Client: The target is a GntR family transcriptional regulator from Bacillus mycoides, possibly just one domain of it.

Target sequence: MRIDFKFNIPIYIQITEFIKNQITSGYLKPGDKLASVRELEDQLQVSSNTIQHAFRELEKEDIIIISRGRGRYVTNNLDKISRLCKTRERELVSSFINGMEDLGFVKEEIFSTTLSFVKGNL

Starting minibinder: MLSPRRREYLQEGFSRLLERLFASLSPDGAAEVFYLLARELFGADNDEDIEEFYELAEEAYEEYERQ

Folding the sequences together gives this model.
């Protein structure tokens, strides 16, 4: 398992995004135990301090819960998970549409080409 | 009608959207992205076109996932 870390974004932020993606994709379910700091060190080739920093940020957002002596778990608060998913959904839509409009495409062009691409892959 | 170069740019952009969908959202979340995309592109007053786009996109997503 690997992340292609970008140089212009702090690594701990990219780790928080990686974990959030596991949650929003359904790979990590509510109440699931996260990989330990040691396991993530080995998987991602990142220092323990960086991983702990990422975990602290996720804890501040109430996305993960620490259970002393047992590790870290995905929250059981389904409303928080739902909001995380909706934020991701809106980010993807905005990023795509804004990116295409910045290149000079109008919405009709975006729609017709997207639909043609979808049909072509069926 | 788009030029071949501009069409290629837009197709690449949509392919990247699909990659991010598969990496970051469940099938239910991907369906929501397609619904939101249709609403943004057609506007709220075009319910029939929104539903048609949503159904086609969902079929394509399911087919793409099976590959």
């Amino acid at each position: 398992m690997r992340i292609d870390f970008k140089f212009n974004i702090p690594i701990y932020i990219q780790i928080t995004e990686f974990i959030k993606n596991q949650i929003t994709s359904g790979y990590l379910k509510p109440g699931d135990k996260l990989a330990s700091v040691r396991e993530l060190e080995d998987q991602l080739q990142v220092s323990s301090n960086t991983i702990q920093h990422a975990f602290r940020e996720l804890e501040k957002e109430d996305i993960i819960i620490i259970s002393r002596g047992r590790g870290r778990y995905v929250t059981n608060n389904l409303d928080k998970i739902s909001r995380l998913c909706k934020t991701r959904e809106r980010e993807l839509v905005s990023s795509f549409i804004n990116g295409m409009e910045d290149l000079g495409f109008v919405k009709e062009e975006i729609f017709s080409t997207t639909l043609s691409f979808v049909k072509g892959n069926l | 009608m788009l030029s071949p170069r501009r069409r290629e740019y837009l197709q690449e952009g949509f392919s990247r959207l699909l990659e991010r969908l598969f990496a970051s959202l469940s099938p239910d979340g991907a369906a929501e992205v397609f619904y939101l995309l249709a609403r943004e592109l057609f506007g709220a007053d075009n319910d029939e076109d929104i539903e048609e786009f949503y159904e086609l996109a969902e079929e394509a997503y399911e087919e793409y996932e099976r590959q």

Consultant: Every structure and outcome here comes from computational prediction, with nothing measured in a lab.

Client: The binder's L10, in helix 1, packs against the target's M100, F105, I110 and T113, while E63, in helix 3, grazes target N121. What does L10A/E63I do to affinity?

Consultant: It reduces predicted affinity, and the variant has no reliable pose. Alanine probably leaves a gap in that largely hydrophobic patch, though the two swaps can't be judged separately. The starting sequence remains the working design.

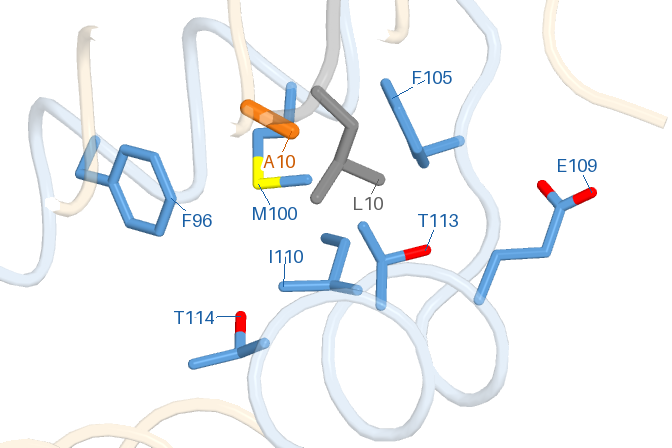
L10A near target M100, F105, I110 and T113, with the old side chain gray, the new one orange and target residues blue. The close-ups each come from a single predicted structure, whose polar contacts are dashed; the discussion ignores those that don't recur across predictions.

Client: E32, in binder helix 2, lies against the target's E89, another negative charge. True or false: E32K strengthens binding.

Consultant: False; predicted binding gets weaker, so E32 stays. Opposite charges might be expected to help, but the placement becomes uncertain, and the contacts don't explain why.

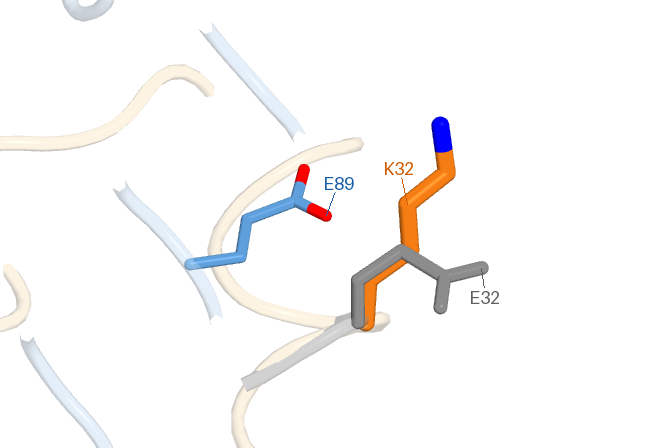
E32K beside target E89.

Client: R7, in binder helix 1, hydrogen-bonds to target S116. Does R7K improve complementarity?

Consultant: No, predicted binding is about the same, and R7 stays. Lysine gives up that bond and only brushes target T113, while binder E52 gains a salt bridge to target K119. The hydrogen bond seems dispensable, or its loss is offset.

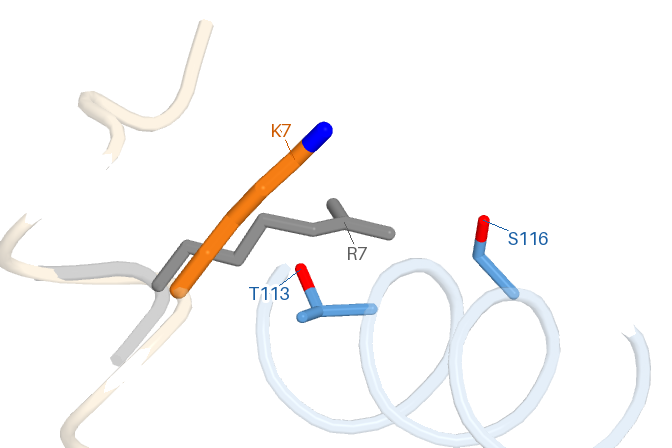
R7K with target T113 and S116.

Client: E40, in binder helix 2, rests on target I97 and forms a salt bridge with K107. Say we put in E40L. Gain, loss or no real change?

Consultant: A predicted loss, with no dependable pose, so the swap is dropped. Leucine could suit the isoleucine, but it can't pair with the lysine, which may be the cost.

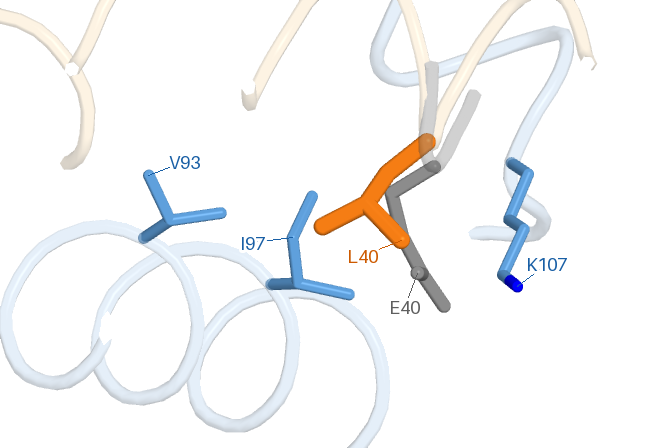
E40L among target V93, I97 and K107.

Client: G13, in binder helix 1, makes only slight contact with target F96 and M100. How does G13V affect affinity?

Consultant: It reduces predicted affinity sharply and leaves the pose unresolved. Glycine probably lets the helix lie close to the target, where a branched valine wouldn't fit. G13 stays.

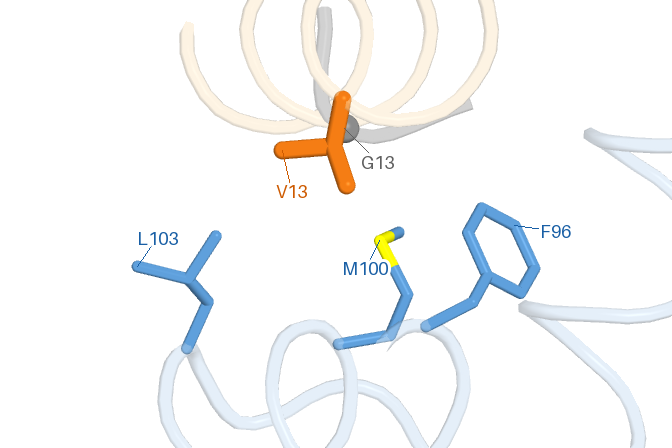
G13V facing target F96, M100 and L103.

Client: Back to binder L10, against target M100, F105, I110 and T113. True or false: L10M strengthens binding.

Consultant: False; predicted binding is essentially unchanged, and leucine stays. Methionine reaches the same residues, suggesting that another sizeable hydrophobic side chain will do. Binder Y9 picks up target L103, while binder L2 and R7 lose target E109 and S116, respectively.

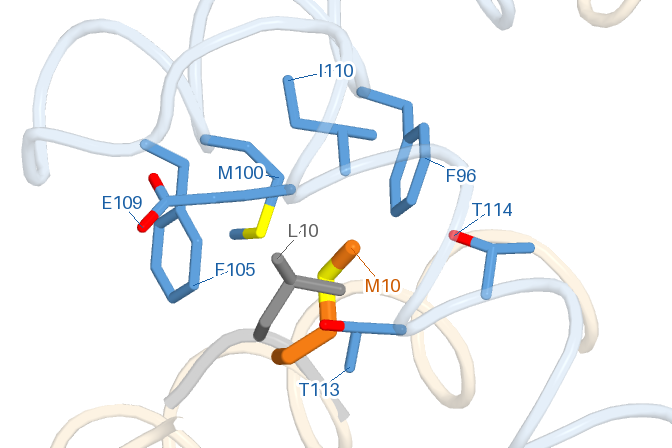
L10M amid target M100, F105, I110 and T113.

Client: L17, in binder helix 1, sits on target L92 and F96, and E59, in helix 3, on target L122. Does L17F/E59R make a better fit?

Consultant: Yes, predicted binding improves, and both swaps enter the working design. Each keeps its partners, although binder R7 and V33 lose target S116 and V93, respectively. Phenylalanine may fill the hydrophobic surface more fully, but neither swap can take the credit alone.

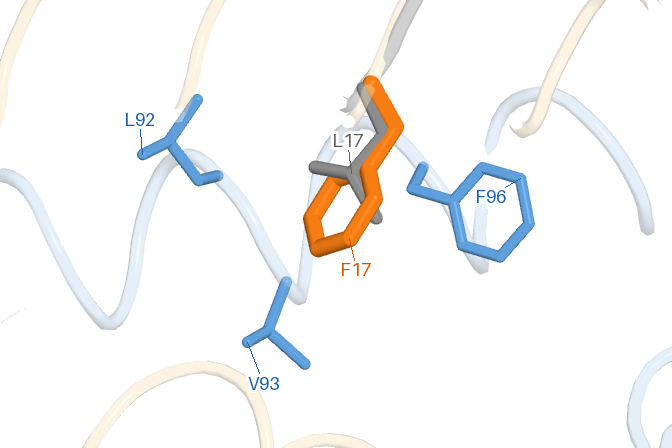
L17F against target L92, V93 and F96.

Client: R6, in binder helix 1, lies on target F105 and forms a salt bridge with E109. Suppose we introduce R6Y. Gain, loss or no real change?

Consultant: A large predicted loss, so R6 stays. Tyrosine still meets F105 but loses the salt bridge, and binder L2 comes off F105. A new backbone hydrogen bond between binder S26 and target T24 doesn't compensate. Arginine's charge and reach probably both matter here.

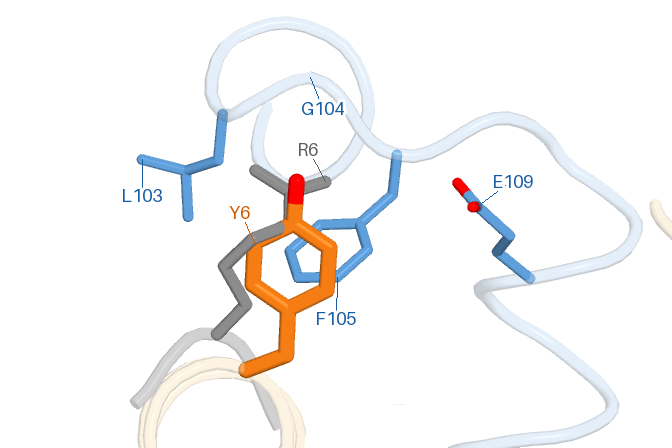
R6Y near target G104, F105 and E109.

Client: L36, in binder helix 2, just skims target E89 and V93. What does L36F do to affinity?

Consultant: It lowers predicted affinity, and L36 stays. The ring does press against E89, but a charged carboxylate is probably a poor partner for added hydrophobic bulk.

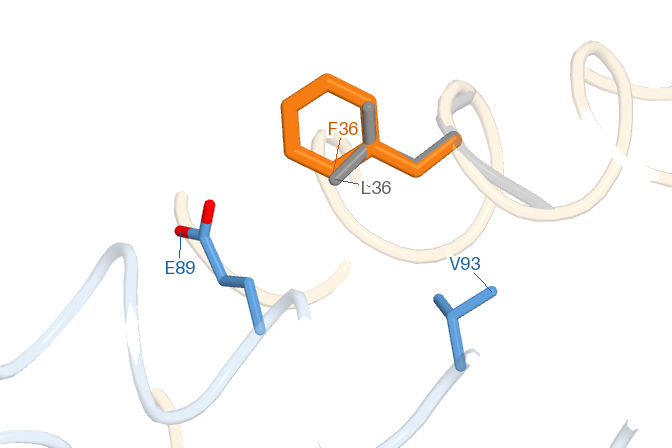
L36F beside target E89 and V93.

Client: Binder F17 covers target L92 and F96, and F53, in helix 3, covers target F111 and L115. True or false: F17D/F53Y strengthens binding.

Consultant: False; predicted binding weakens, and both swaps are dropped. Aspartate retains only F96 and tyrosine only F111. The binder shifts: its Y9 and F14 gain contacts around target M100, while its L2 loses target F105 and E109, and its L10 loses I110. A charge on a hydrophobic surface is a likely culprit, though the tyrosine may contribute.

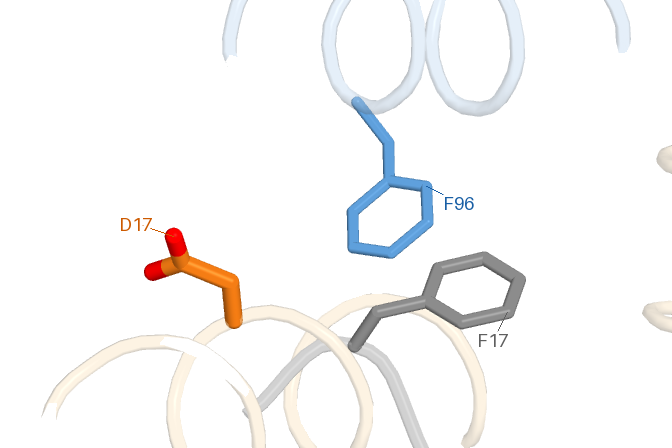
F17D near target F96, with the old binder overlaid on the new pose.

Client: A60, in binder helix 3, touches target L122. Does A60L improve complementarity?

Consultant: Yes, predicted binding improves, and L60 joins the working design. Leucine reaches target V118 as well as L122, apparently filling hydrophobic space that alanine left open. Binder L56 also gains V118, binder D49 meets target F111, and binder S26 makes a backbone hydrogen bond with target T24.

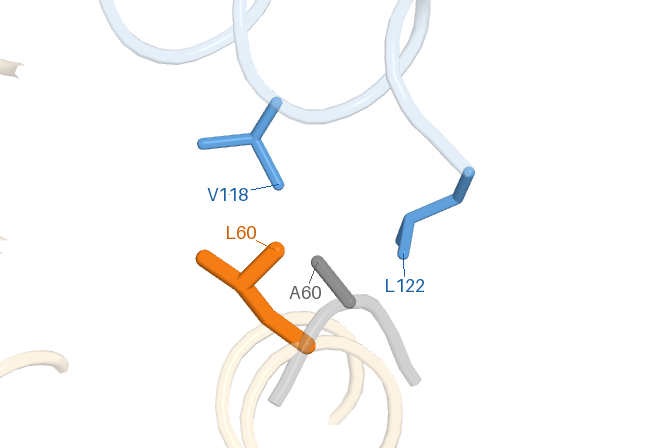
A60L with target V118 and L122.

Client: V33, in binder helix 2, nestles against target E89 and V93. Say we build in V33Y. Gain, loss or no real change?

Consultant: A large predicted loss, and the binder has no convincing placement. The space probably suits a compact side chain and can't take a tyrosine ring. V33 stays.

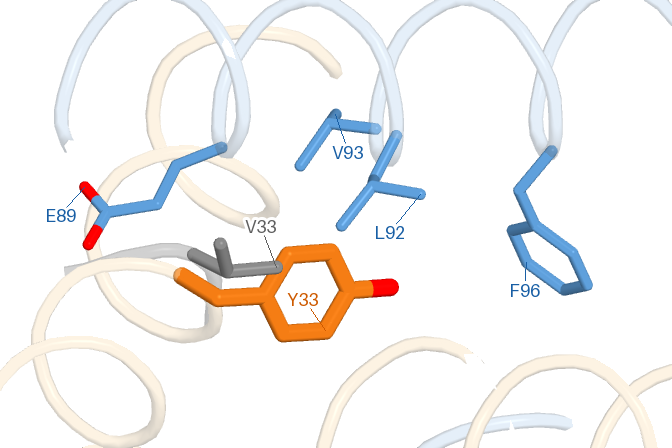
V33Y among target E89, L92, V93 and F96.

Client: Binder E63 now only grazes target L122. What happens to affinity with E63K?

Consultant: Predicted affinity hardly moves, so E63 stays. Lysine hydrogen-bonds to the backbone of target N121, but binder D49, F53 and L56 lose target F111, T114 and V118, respectively. Those changes may cancel out.

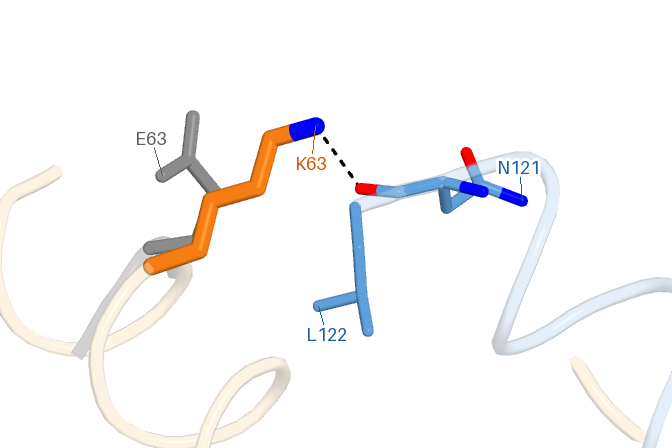
E63K near target N121 and L122.

Client: A23, in binder helix 1, lightly touches target N21 and S25. True or false: A23I strengthens binding.

Consultant: False; predicted binding is much the same, and A23 stays. Isoleucine is just as loosely engaged, and binder D49 and L56 lose target F111 and V118. This polar edge seems to offer little for a larger hydrophobic group to grip.

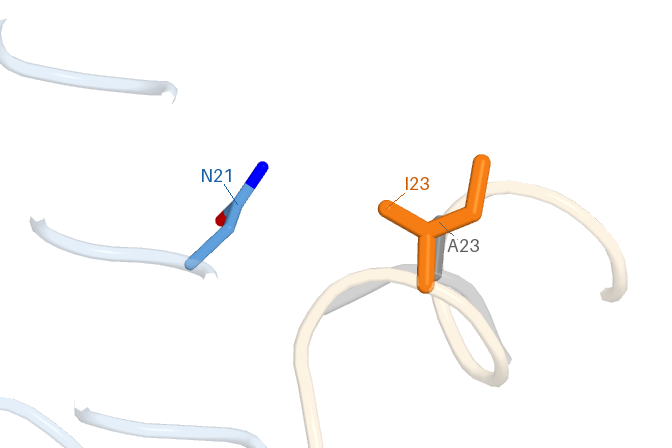
A23I beside target N21.

Client: In the loop after binder helix 1, L25 lies against target R88, E89 and L92, and S26 shares a backbone hydrogen bond with target T24. Does L25E/S26D improve the fit?

Consultant: No, predicted binding worsens greatly, with no trustworthy pose, and neither swap is kept. The pair removes a hydrophobic side chain and adds negative charge near target E89. Either could hurt, and the swaps' effects can't be separated.

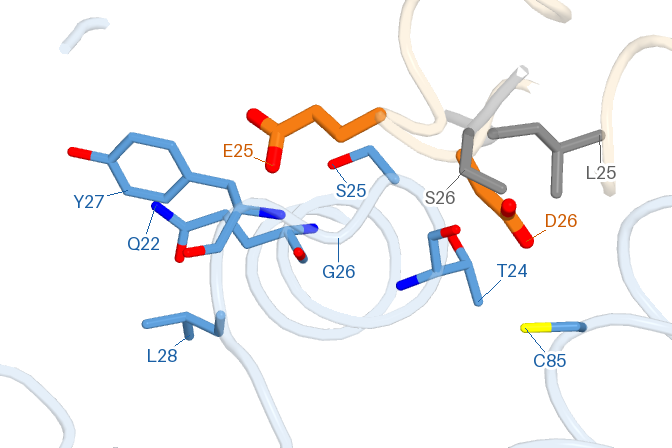
L25E/S26D near target T24, S25 and C85, with the variant overlaid on the earlier design's pose.

Client: F42, in binder helix 2, packs against target F111. Suppose we make it F42Y. Gain, loss or no real change?

Consultant: No real change is predicted, so the working design keeps F42. Tyrosine holds the F111 contact, and its hydroxyl seems to add nothing. Elsewhere, binder Y9 meets target L103 and F105.

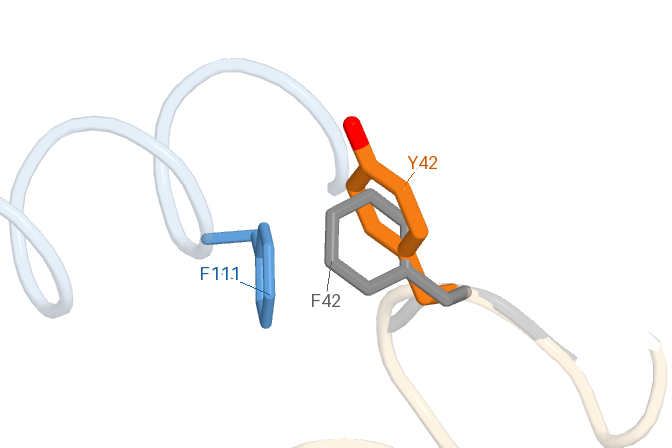
F42Y against target F111.

Client: With binder F42 still on target F111, what does F42V do to affinity?

Consultant: It raises predicted affinity, and V42 is carried forward. Valine still touches F111, while binder E52 gains target L115 and binder L56 loses V118. Since both aromatic residues fare alike, a smaller side chain may let the neighboring helices settle better, though the contacts don't establish that.

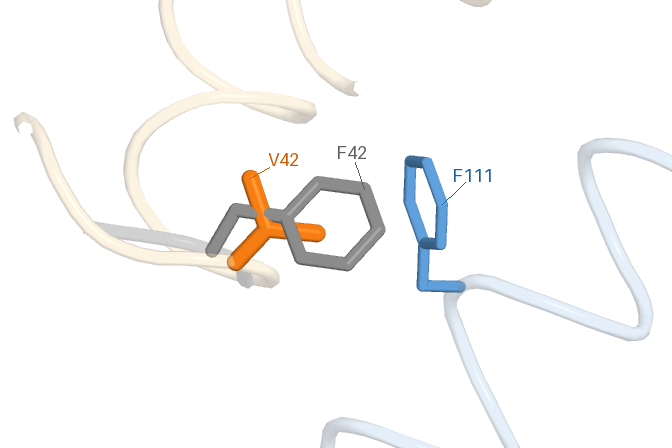
F42V against target F111.

Client: Which design comes out best overall?

Consultant: The one carrying L17F/F42V/E59R/A60L. It is predicted to bind far better than the starting design, and its interface is modelled with confidence.

Final sequence: MLSPRRREYLQEGFSRFLERLFASLSPDGAAEVFYLLARELVGADNDEDIEEFYELAERLYEEYERQ

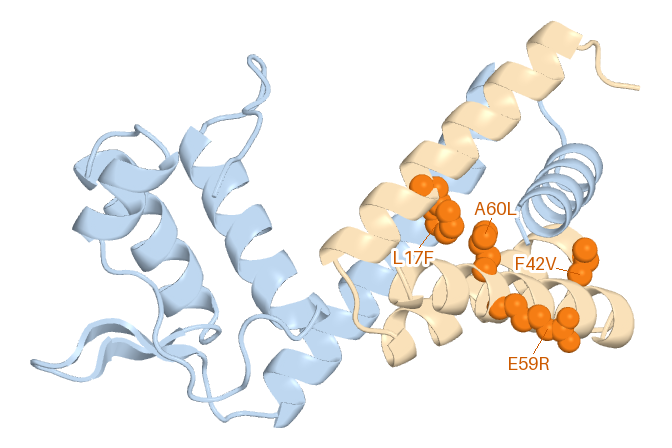
The whole final complex, with the target pale blue, the binder pale orange and side chains that differ from the start as orange spheres.

Client: So what does this target want from a binder?

Consultant: The predictions favor broad hydrophobic coverage, sized to each site. From binder helix 1, leucine or methionine at 10 covers target M100, F105 and I110, F14 spans target F96, T114, F117 and V118, and F17 covers target L92 and F96. Binder L25 adds to the cover of L92. From helix 2, L37 and L41 meet the stretch from target V93 to F111, where valine at binder 42 does better than an aromatic ring. From helix 3, F53 lies on target F111, T114 and L115, and leucine beats alanine at 60, beside target V118 and L122. Binder F14, L37 and L41 were never varied, so their case rests on modelled contacts alone.

Among the binder's charged residues, the predictions favor keeping R6, E32 and E40, although the salt bridges of R6 and E40 are absent from the final model. R59 is supported only in combination with F17. Positions 7, 23 and 63 tolerate lysine, isoleucine and lysine, respectively, without benefit.

The predictions argue against extra bulk at binder 13, 33 and 36. Less certainly, because these swaps came in pairs, they also disfavor shrinking position 10 and putting acidic residues at 17 or in the loop at 25 and 26.